User: The target is a Bacteroidota protein containing the N-terminal domain of the ATP synthase F1 delta/epsilon subunit.

Target sequence: MTVEIVTPEATLLSGEASQVLVPGSKSPFAMRENHQAIVSSLTPGVVKITRPNGEEVRVRISGNSVVEQHANRVVIVAQEAEMAE

Starting nanobody, numbered sequentially: QVQLQESGGGLVQTGGSLRLSCKASGRTSDILLMAWSRQAPGKQREFVASILWNGSRTYYSGSVKGRFTVSRDNAKETVYLQMNDLKPEDSAVYYCAAGLKGRVINLGGDYDYWGRGTQVTVSS

Advisor: All structures and effects of mutations discussed here are computational predictions, not measurements.

User: What does Tyr59Trp do in the nanobody's CDR2? The tyrosine lies against target Val39 and Glu68 and hydrogen-bonds to the glutamate.

Advisor: The variant ranks about the same, so the parent stays. Tryptophan keeps both contacts and the hydrogen bond, and its larger ring seems to add nothing.

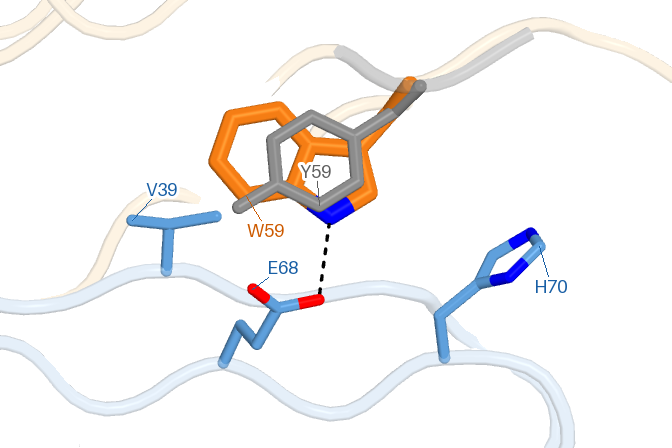
Tyr59Trp near target Val39, Glu68 and His70, with the old side chain gray, the new one orange and target residues blue. Each close-up shows one of several predicted models, with close polar atoms joined by dashes; only those that persist from model to model count as bonds in the text.

User: What about Tyr59Thr together with Leu33Met, at a CDR1 leucine touching target Val39?

Advisor: The pair is predicted to stabilize the complex and becomes the parent. Met33 still touches Val39, while Thr59 gives up that contact, keeps the Glu68 hydrogen bond and meets target His70. Binder Leu107 gains target Ile38, and binder Arg103 loses its backbone bond to target Ser40. A smaller residue may fit better at 59, but neither mutation is isolated.

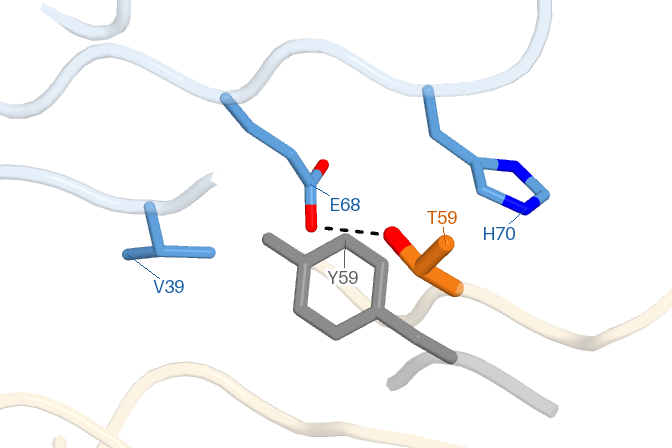
Tyr59Thr with target Val39, Glu68 and His70.

User: Binder Leu32 in CDR1 rests on target Val39, Ser40, Ser41 and Val66. How does Leu32Ser fare?

Advisor: It ranks far worse, and no reliable binding arrangement emerges. Serine is short and polar, so it probably leaves bare the patch that leucine covers. Leu32 stays.

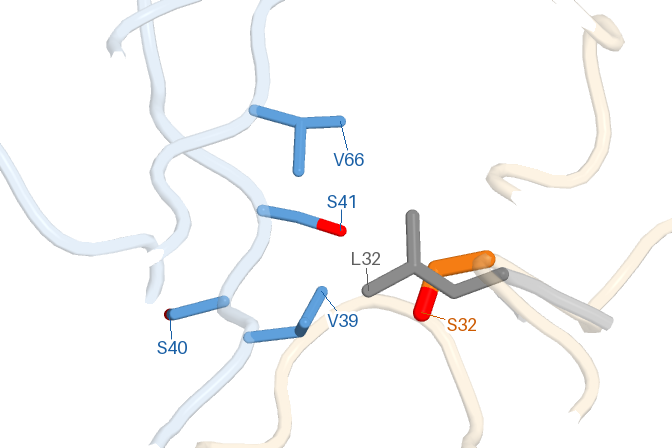
Leu32Ser with target Val39, Ser40, Ser41 and Val66.

User: Consider Arg57Tyr, Gly102Arg and Leu107Met. Arg57 forms a salt bridge with target Glu68 and touches Val75 and Val77. In CDR3, Gly102 makes a backbone hydrogen bond to target Ser41, and Leu107 bonds to the target's Ala37 backbone while covering Ala37, Ile38 and Val39.

Advisor: The modelled interaction gets weaker. Tyr57 touches the same residues and hydrogen-bonds to target Arg73, but cannot form the salt bridge. Arg102 loses the Ser41 bond and only grazes target Ser25. Met107 keeps leucine's contacts and adds Glu68. The two lost polar interactions plausibly outweigh the added packing.

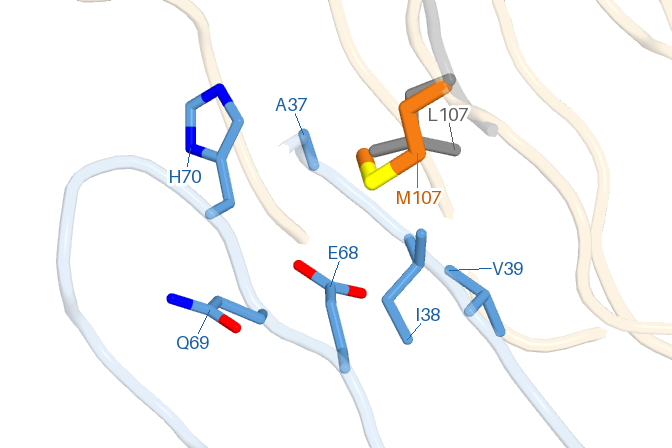
Leu107Met with target Ala37, Ile38, Val39, Glu68, Gln69 and His70.

User: And Arg57Phe with Asn106Thr? Arg57 has its salt bridge, and Asn106 in CDR3 hydrogen-bonds to target Gln36.

Advisor: This variant is expected to reduce affinity. Phe57 lies against target Glu68, Val75 and Val77, and Thr106 still touches Gln36, but the salt bridge and hydrogen bond are gone. Packing alone seems a poor substitute, though either mutation could be responsible.

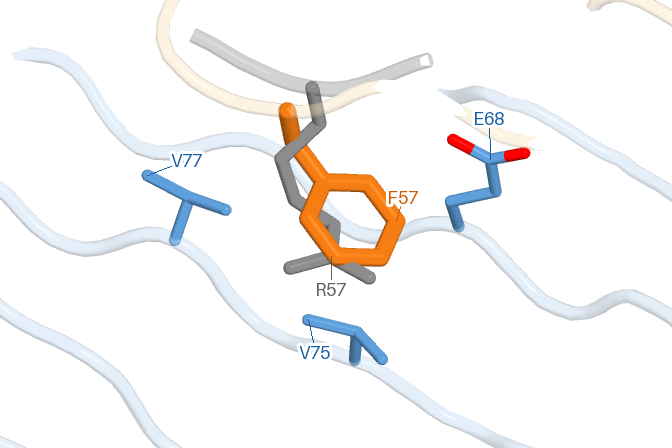
Arg57Phe with target Glu68, Val75 and Val77.

User: What happens with Leu32Gln and Leu52Ile? Both leucines touch target Val66, Leu32 from CDR1 and Leu52 from CDR2.

Advisor: The pair is predicted to destabilize the complex greatly, leaving its geometry uncertain. Glutamine brings a polar amide to a partly hydrophobic patch, and isoleucine branches closer to the backbone than leucine. Either might spoil the fit around Val66.

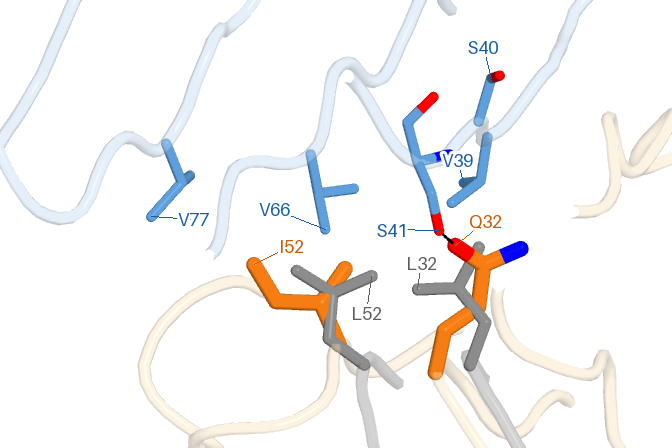
Leu32Gln and Leu52Ile with target Val39, Ser40, Ser41, Val66 and Val77.

User: How about Leu52Tyr, Ile105Tyr and Asn106Phe? Leu52 touches target Val66, Ile105 pairs backbone to backbone with target Val39, and Asn106 bonds to target Gln36.

Advisor: The variant ranks much worse and has no dependable docked structure. Three aromatic rings may crowd the interface and disturb CDR3's pairing with the target strand, but no individual culprit can be identified.

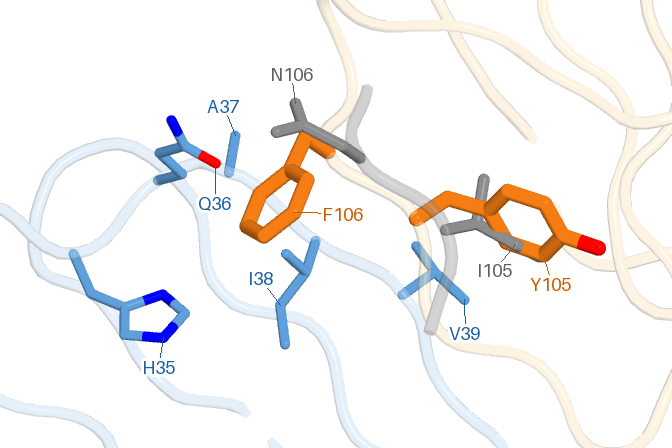
Asn106Phe and Ile105Tyr, overlaid on the parent's pose, with target His35, Gln36, Ala37, Ile38 and Val39.

User: Take Met33Leu, Asn54Ser and Arg103Pro. Met33 touches target Val39, Asn54 in CDR2 has no stable contact, and Arg103 in CDR3 only brushes target Val39, Ser40 and Ser41.

Advisor: Together they are expected to enhance affinity, and all three enter the parent. The restored Leu33 touches Val39, Ser54 has no lasting contact, and Pro103 settles against target Lys26. Proline may stiffen CDR3, and removing arginine takes a positive charge away from that lysine's neighborhood. The credit still belongs to the set.

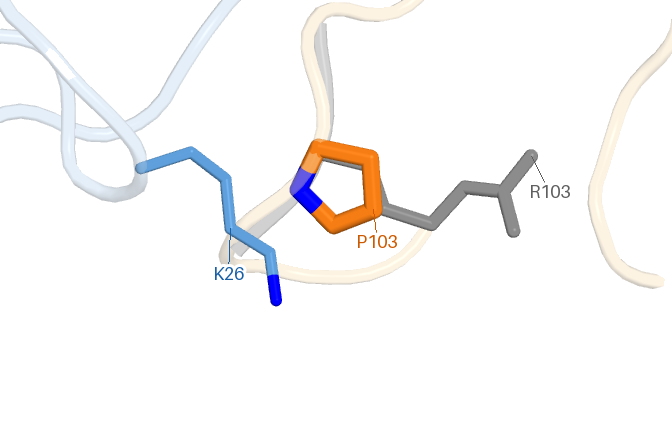
Arg103Pro with target Lys26.

User: What of Leu32Val, Pro103Val and Leu107Ser? Leu32 covers target Val39 through Ser41 and Val66, Pro103 touches target Lys26, and Leu107 covers target Ala37 through Val39.

Advisor: They are expected to hurt badly, and the nanobody cannot be placed with confidence. Shortening both leucines probably strips hydrophobic cover from both sides of Val39, while valine lacks proline's restraint on the loop.

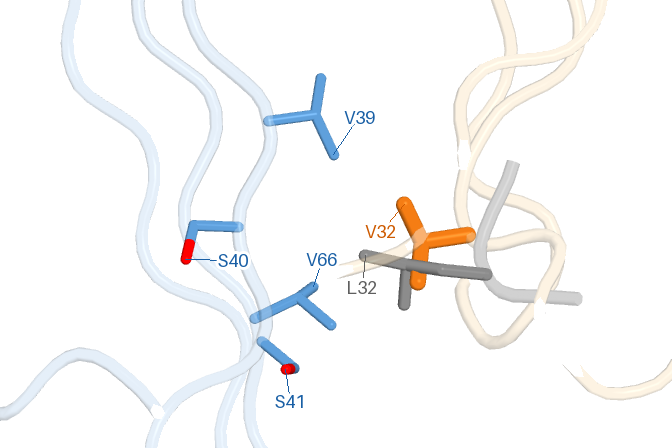
Leu32Val with target Val39, Ser40, Ser41 and Val66.

User: What does Arg57Tyr do alone? In this parent, the arginine pairs with target Glu68 and touches Val75 and Val77, while sitting near the target's like-charged Arg73.

Advisor: The modelled interaction gets much weaker. Tyr57 touches Glu68 and Val75, but the salt bridge and Val77 contact vanish, and binder Pro103 leaves target Lys26. The charge pair apparently matters more than any repulsion from Arg73, consistent with both earlier variants carrying an aromatic residue here.

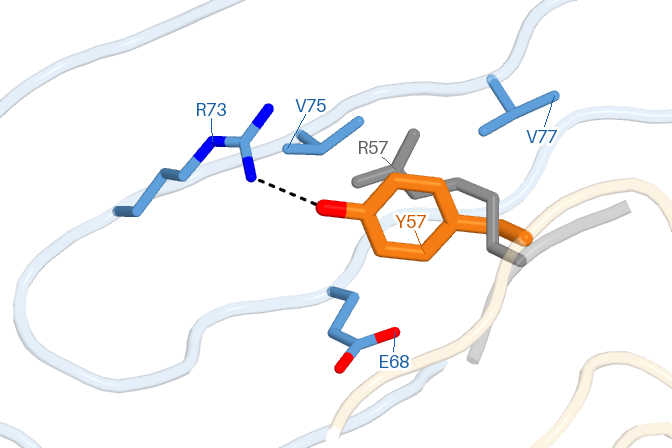
Arg57Tyr with target Glu68, Arg73, Val75 and Val77.

User: And Gly102Ser alone, at the glycine whose backbone bonds to target Ser41?

Advisor: It is predicted to destabilize the complex sharply. Ser102 only skims target Ser25 and Lys26, and the Ser41 bond passes to binder Lys101. Binder Leu32, Arg57 and Pro103 each lose a packing contact. The loop probably needs glycine's tiny size or backbone freedom, which also fits the lost bond with Arg102.

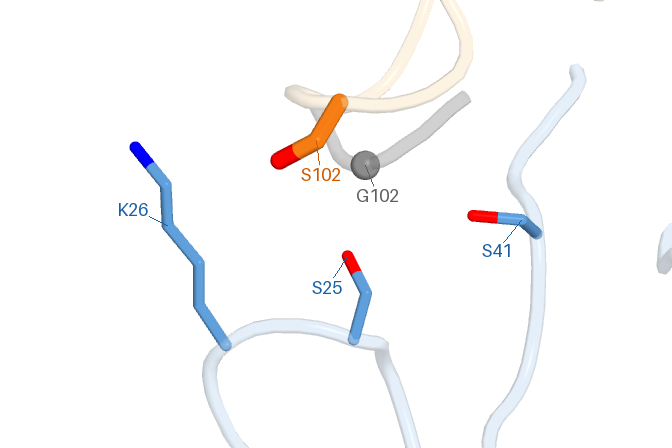
Gly102Ser with target Ser25, Lys26 and Ser41.

User: What about Gly102Thr, Ile105Pro and Asn106Ser? The original residues hydrogen-bond to target Ser41, Val39 and Gln36, respectively.

Advisor: This combination ranks far worse, with no trustworthy pose. Proline has no backbone NH to donate, so it could break the pairing with Val39. Losing Gly102 may be enough by itself, given the serine result.

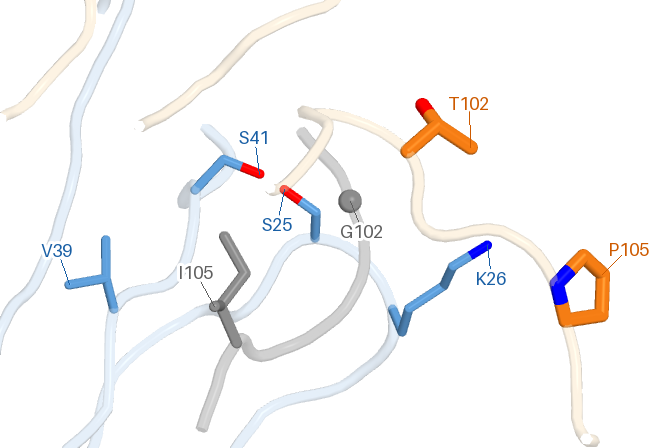
Ile105Pro and Gly102Thr, overlaid on the parent's pose, with target Ser25, Lys26, Val39 and Ser41.

User: How do Leu32Thr and Lys101Thr fare? Leu32 spans target Val39, Ser40, Ser41 and Val66, while Lys101 in CDR3 hardly reaches Ser41.

Advisor: They are expected to hurt. Thr32 retains only Val66, although Thr101 now rests on Ser41 and binder Ile105 gains packing on Val39. Leucine's lost reach is the likely cost, in line with the other replacements at 32.

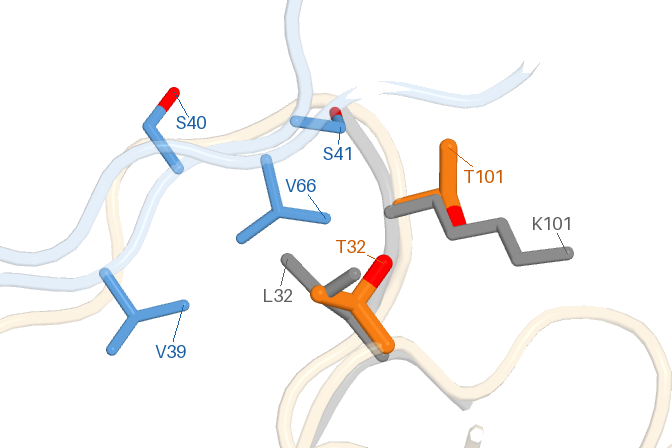
Leu32Thr and Lys101Thr with target Val39, Ser40, Ser41 and Val66.

User: Binder Thr59 hydrogen-bonds to target Glu68 and touches His70. What does Thr59Ile do?

Advisor: The modelled interaction gets stronger, and Ile59 joins the parent. It packs against Glu68 and His70 without the hydrogen bond, while binder Leu32 loses its contact with target Val39. Isoleucine keeps threonine's branched shape and adds nonpolar surface, which seems more useful here than a hydroxyl.

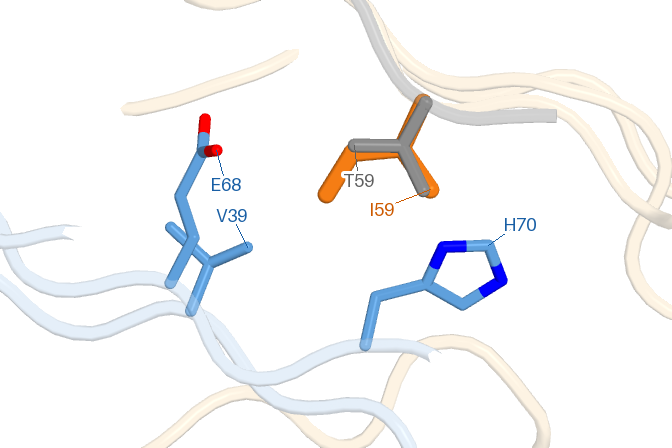
Thr59Ile with target Val39, Glu68 and His70.

User: What about Leu52Met with Ile105Leu? Leu52 touches target Val66, and Ile105 pairs with the target's Val39 backbone.

Advisor: The variant ranks far worse. Met52 touches both Val66 and Val39, Leu105 keeps the backbone bond, and binder Arg57 loses target Val77. These small contact changes do not explain so large a drop. One possibility is that isoleucine's branching helps hold CDR3 in an extended shape.

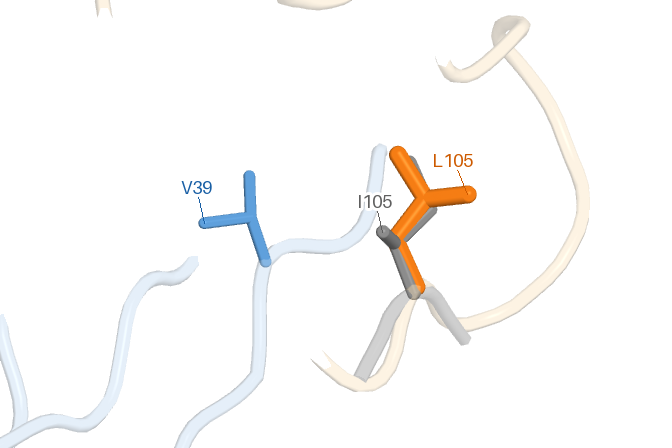
Ile105Leu with target Val39.

User: Consider Leu52Lys, Pro103Gly and Asn106Ile. Leu52 rests on target Val66. In this parent, Pro103 only grazes target Lys26, Val39 and Ser40, and Asn106 grazes target Gln36, Ala37 and Ile38.

Advisor: They are expected to reduce affinity substantially. Gly103 gains a backbone bond to Ser40 and Ile106 packs against Gln36, but Lys52 scarcely reaches target Val66 and Val77, and binder Arg57 loses target Val75. A charge beside those valines, or a floppier CDR3, could outweigh the gains.

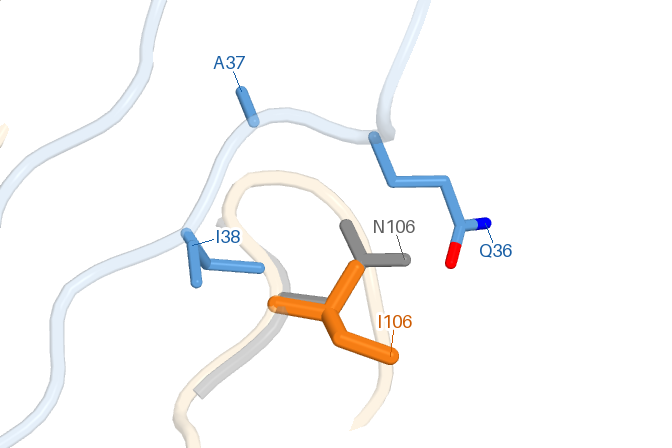
Asn106Ile with target Gln36, Ala37 and Ile38.

User: Ile59 lies against target Glu68 and His70. How does Ile59Arg compare?

Advisor: It ranks worse. Arg59 keeps both contacts and adds a salt bridge to Glu68, while binder Leu52 loses target Val66. Binder Arg57 already pairs with that glutamate, so a second long, charged side chain may offer little and disturb nearby packing.

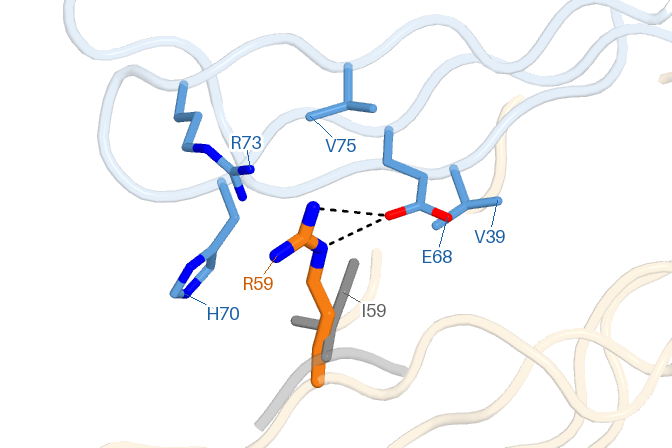
Ile59Arg with target Val39, Glu68, His70, Arg73 and Val75.

User: And Leu52Glu with Lys101Arg? Leu52 touches target Val66, and Lys101 makes only glancing contact with target Ser41.

Advisor: The pair is predicted to destabilize the complex severely, and no convincing pose remains. Glutamate would put a negative charge beside hydrophobic Val66 and near the target's Glu68. That makes it the likelier cause, although the milder Lys101Arg is not assessed separately.

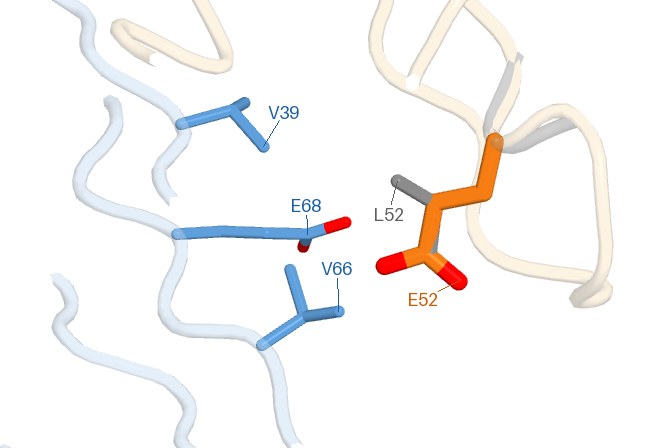
Leu52Glu, overlaid on the parent's pose, with target Val39, Val66 and Glu68.

User: Which design ranks best overall, and what does this target want from a binder?

Advisor: The best carries Asn54Ser, Tyr59Ile and Arg103Pro relative to the start. It ranks far better than the starting nanobody and has a confidently predicted interface.

Its sequence is: QVQLQESGGGLVQTGGSLRLSCKASGRTSDILLMAWSRQAPGKQREFVASILWSGSRTIYSGSVKGRFTVSRDNAKETVYLQMNDLKPEDSAVYYCAAGLKGPVINLGGDYDYWGRGTQVTVSS

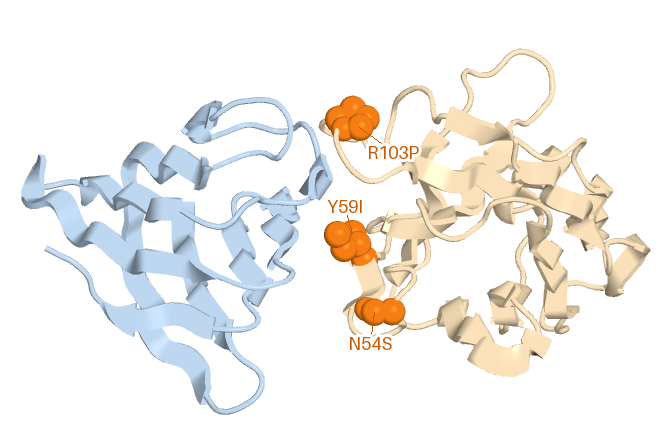
The whole final complex, with the target pale blue, the binder pale orange and side chains that differ from the start as orange spheres.

The predictions favor a CDR3 that runs along the target's Ala37 to Ser41 stretch, with backbone hydrogen bonds from binder Gly102 to Ser41, Ile105 to Val39 and Leu107 to Ala37. Position 102 needs glycine, and proline at 103 is part of a favorable combination. Hydrophobic side chains complete the fit: binder Val104 on target Phe29, Ile38 and Ser40, and binder Leu107 on Ala37 and Val39.

They also favor leucine at binder position 32 against target Ser40 and Ser41, and at 52 against target Val66. Leucine or methionine at 33 can cover target Val39. Around target Glu68, the preference is for one salt bridge from binder Arg57, with a compact, nonpolar isoleucine at 59 that also meets target His70.

The changes to avoid are short or polar residues at 32, any side chain at 102, aromatics at 57 and a second arginine at 59. Every variant replacing Leu52 or Ile105 also ranks far worse, though always alongside other mutations.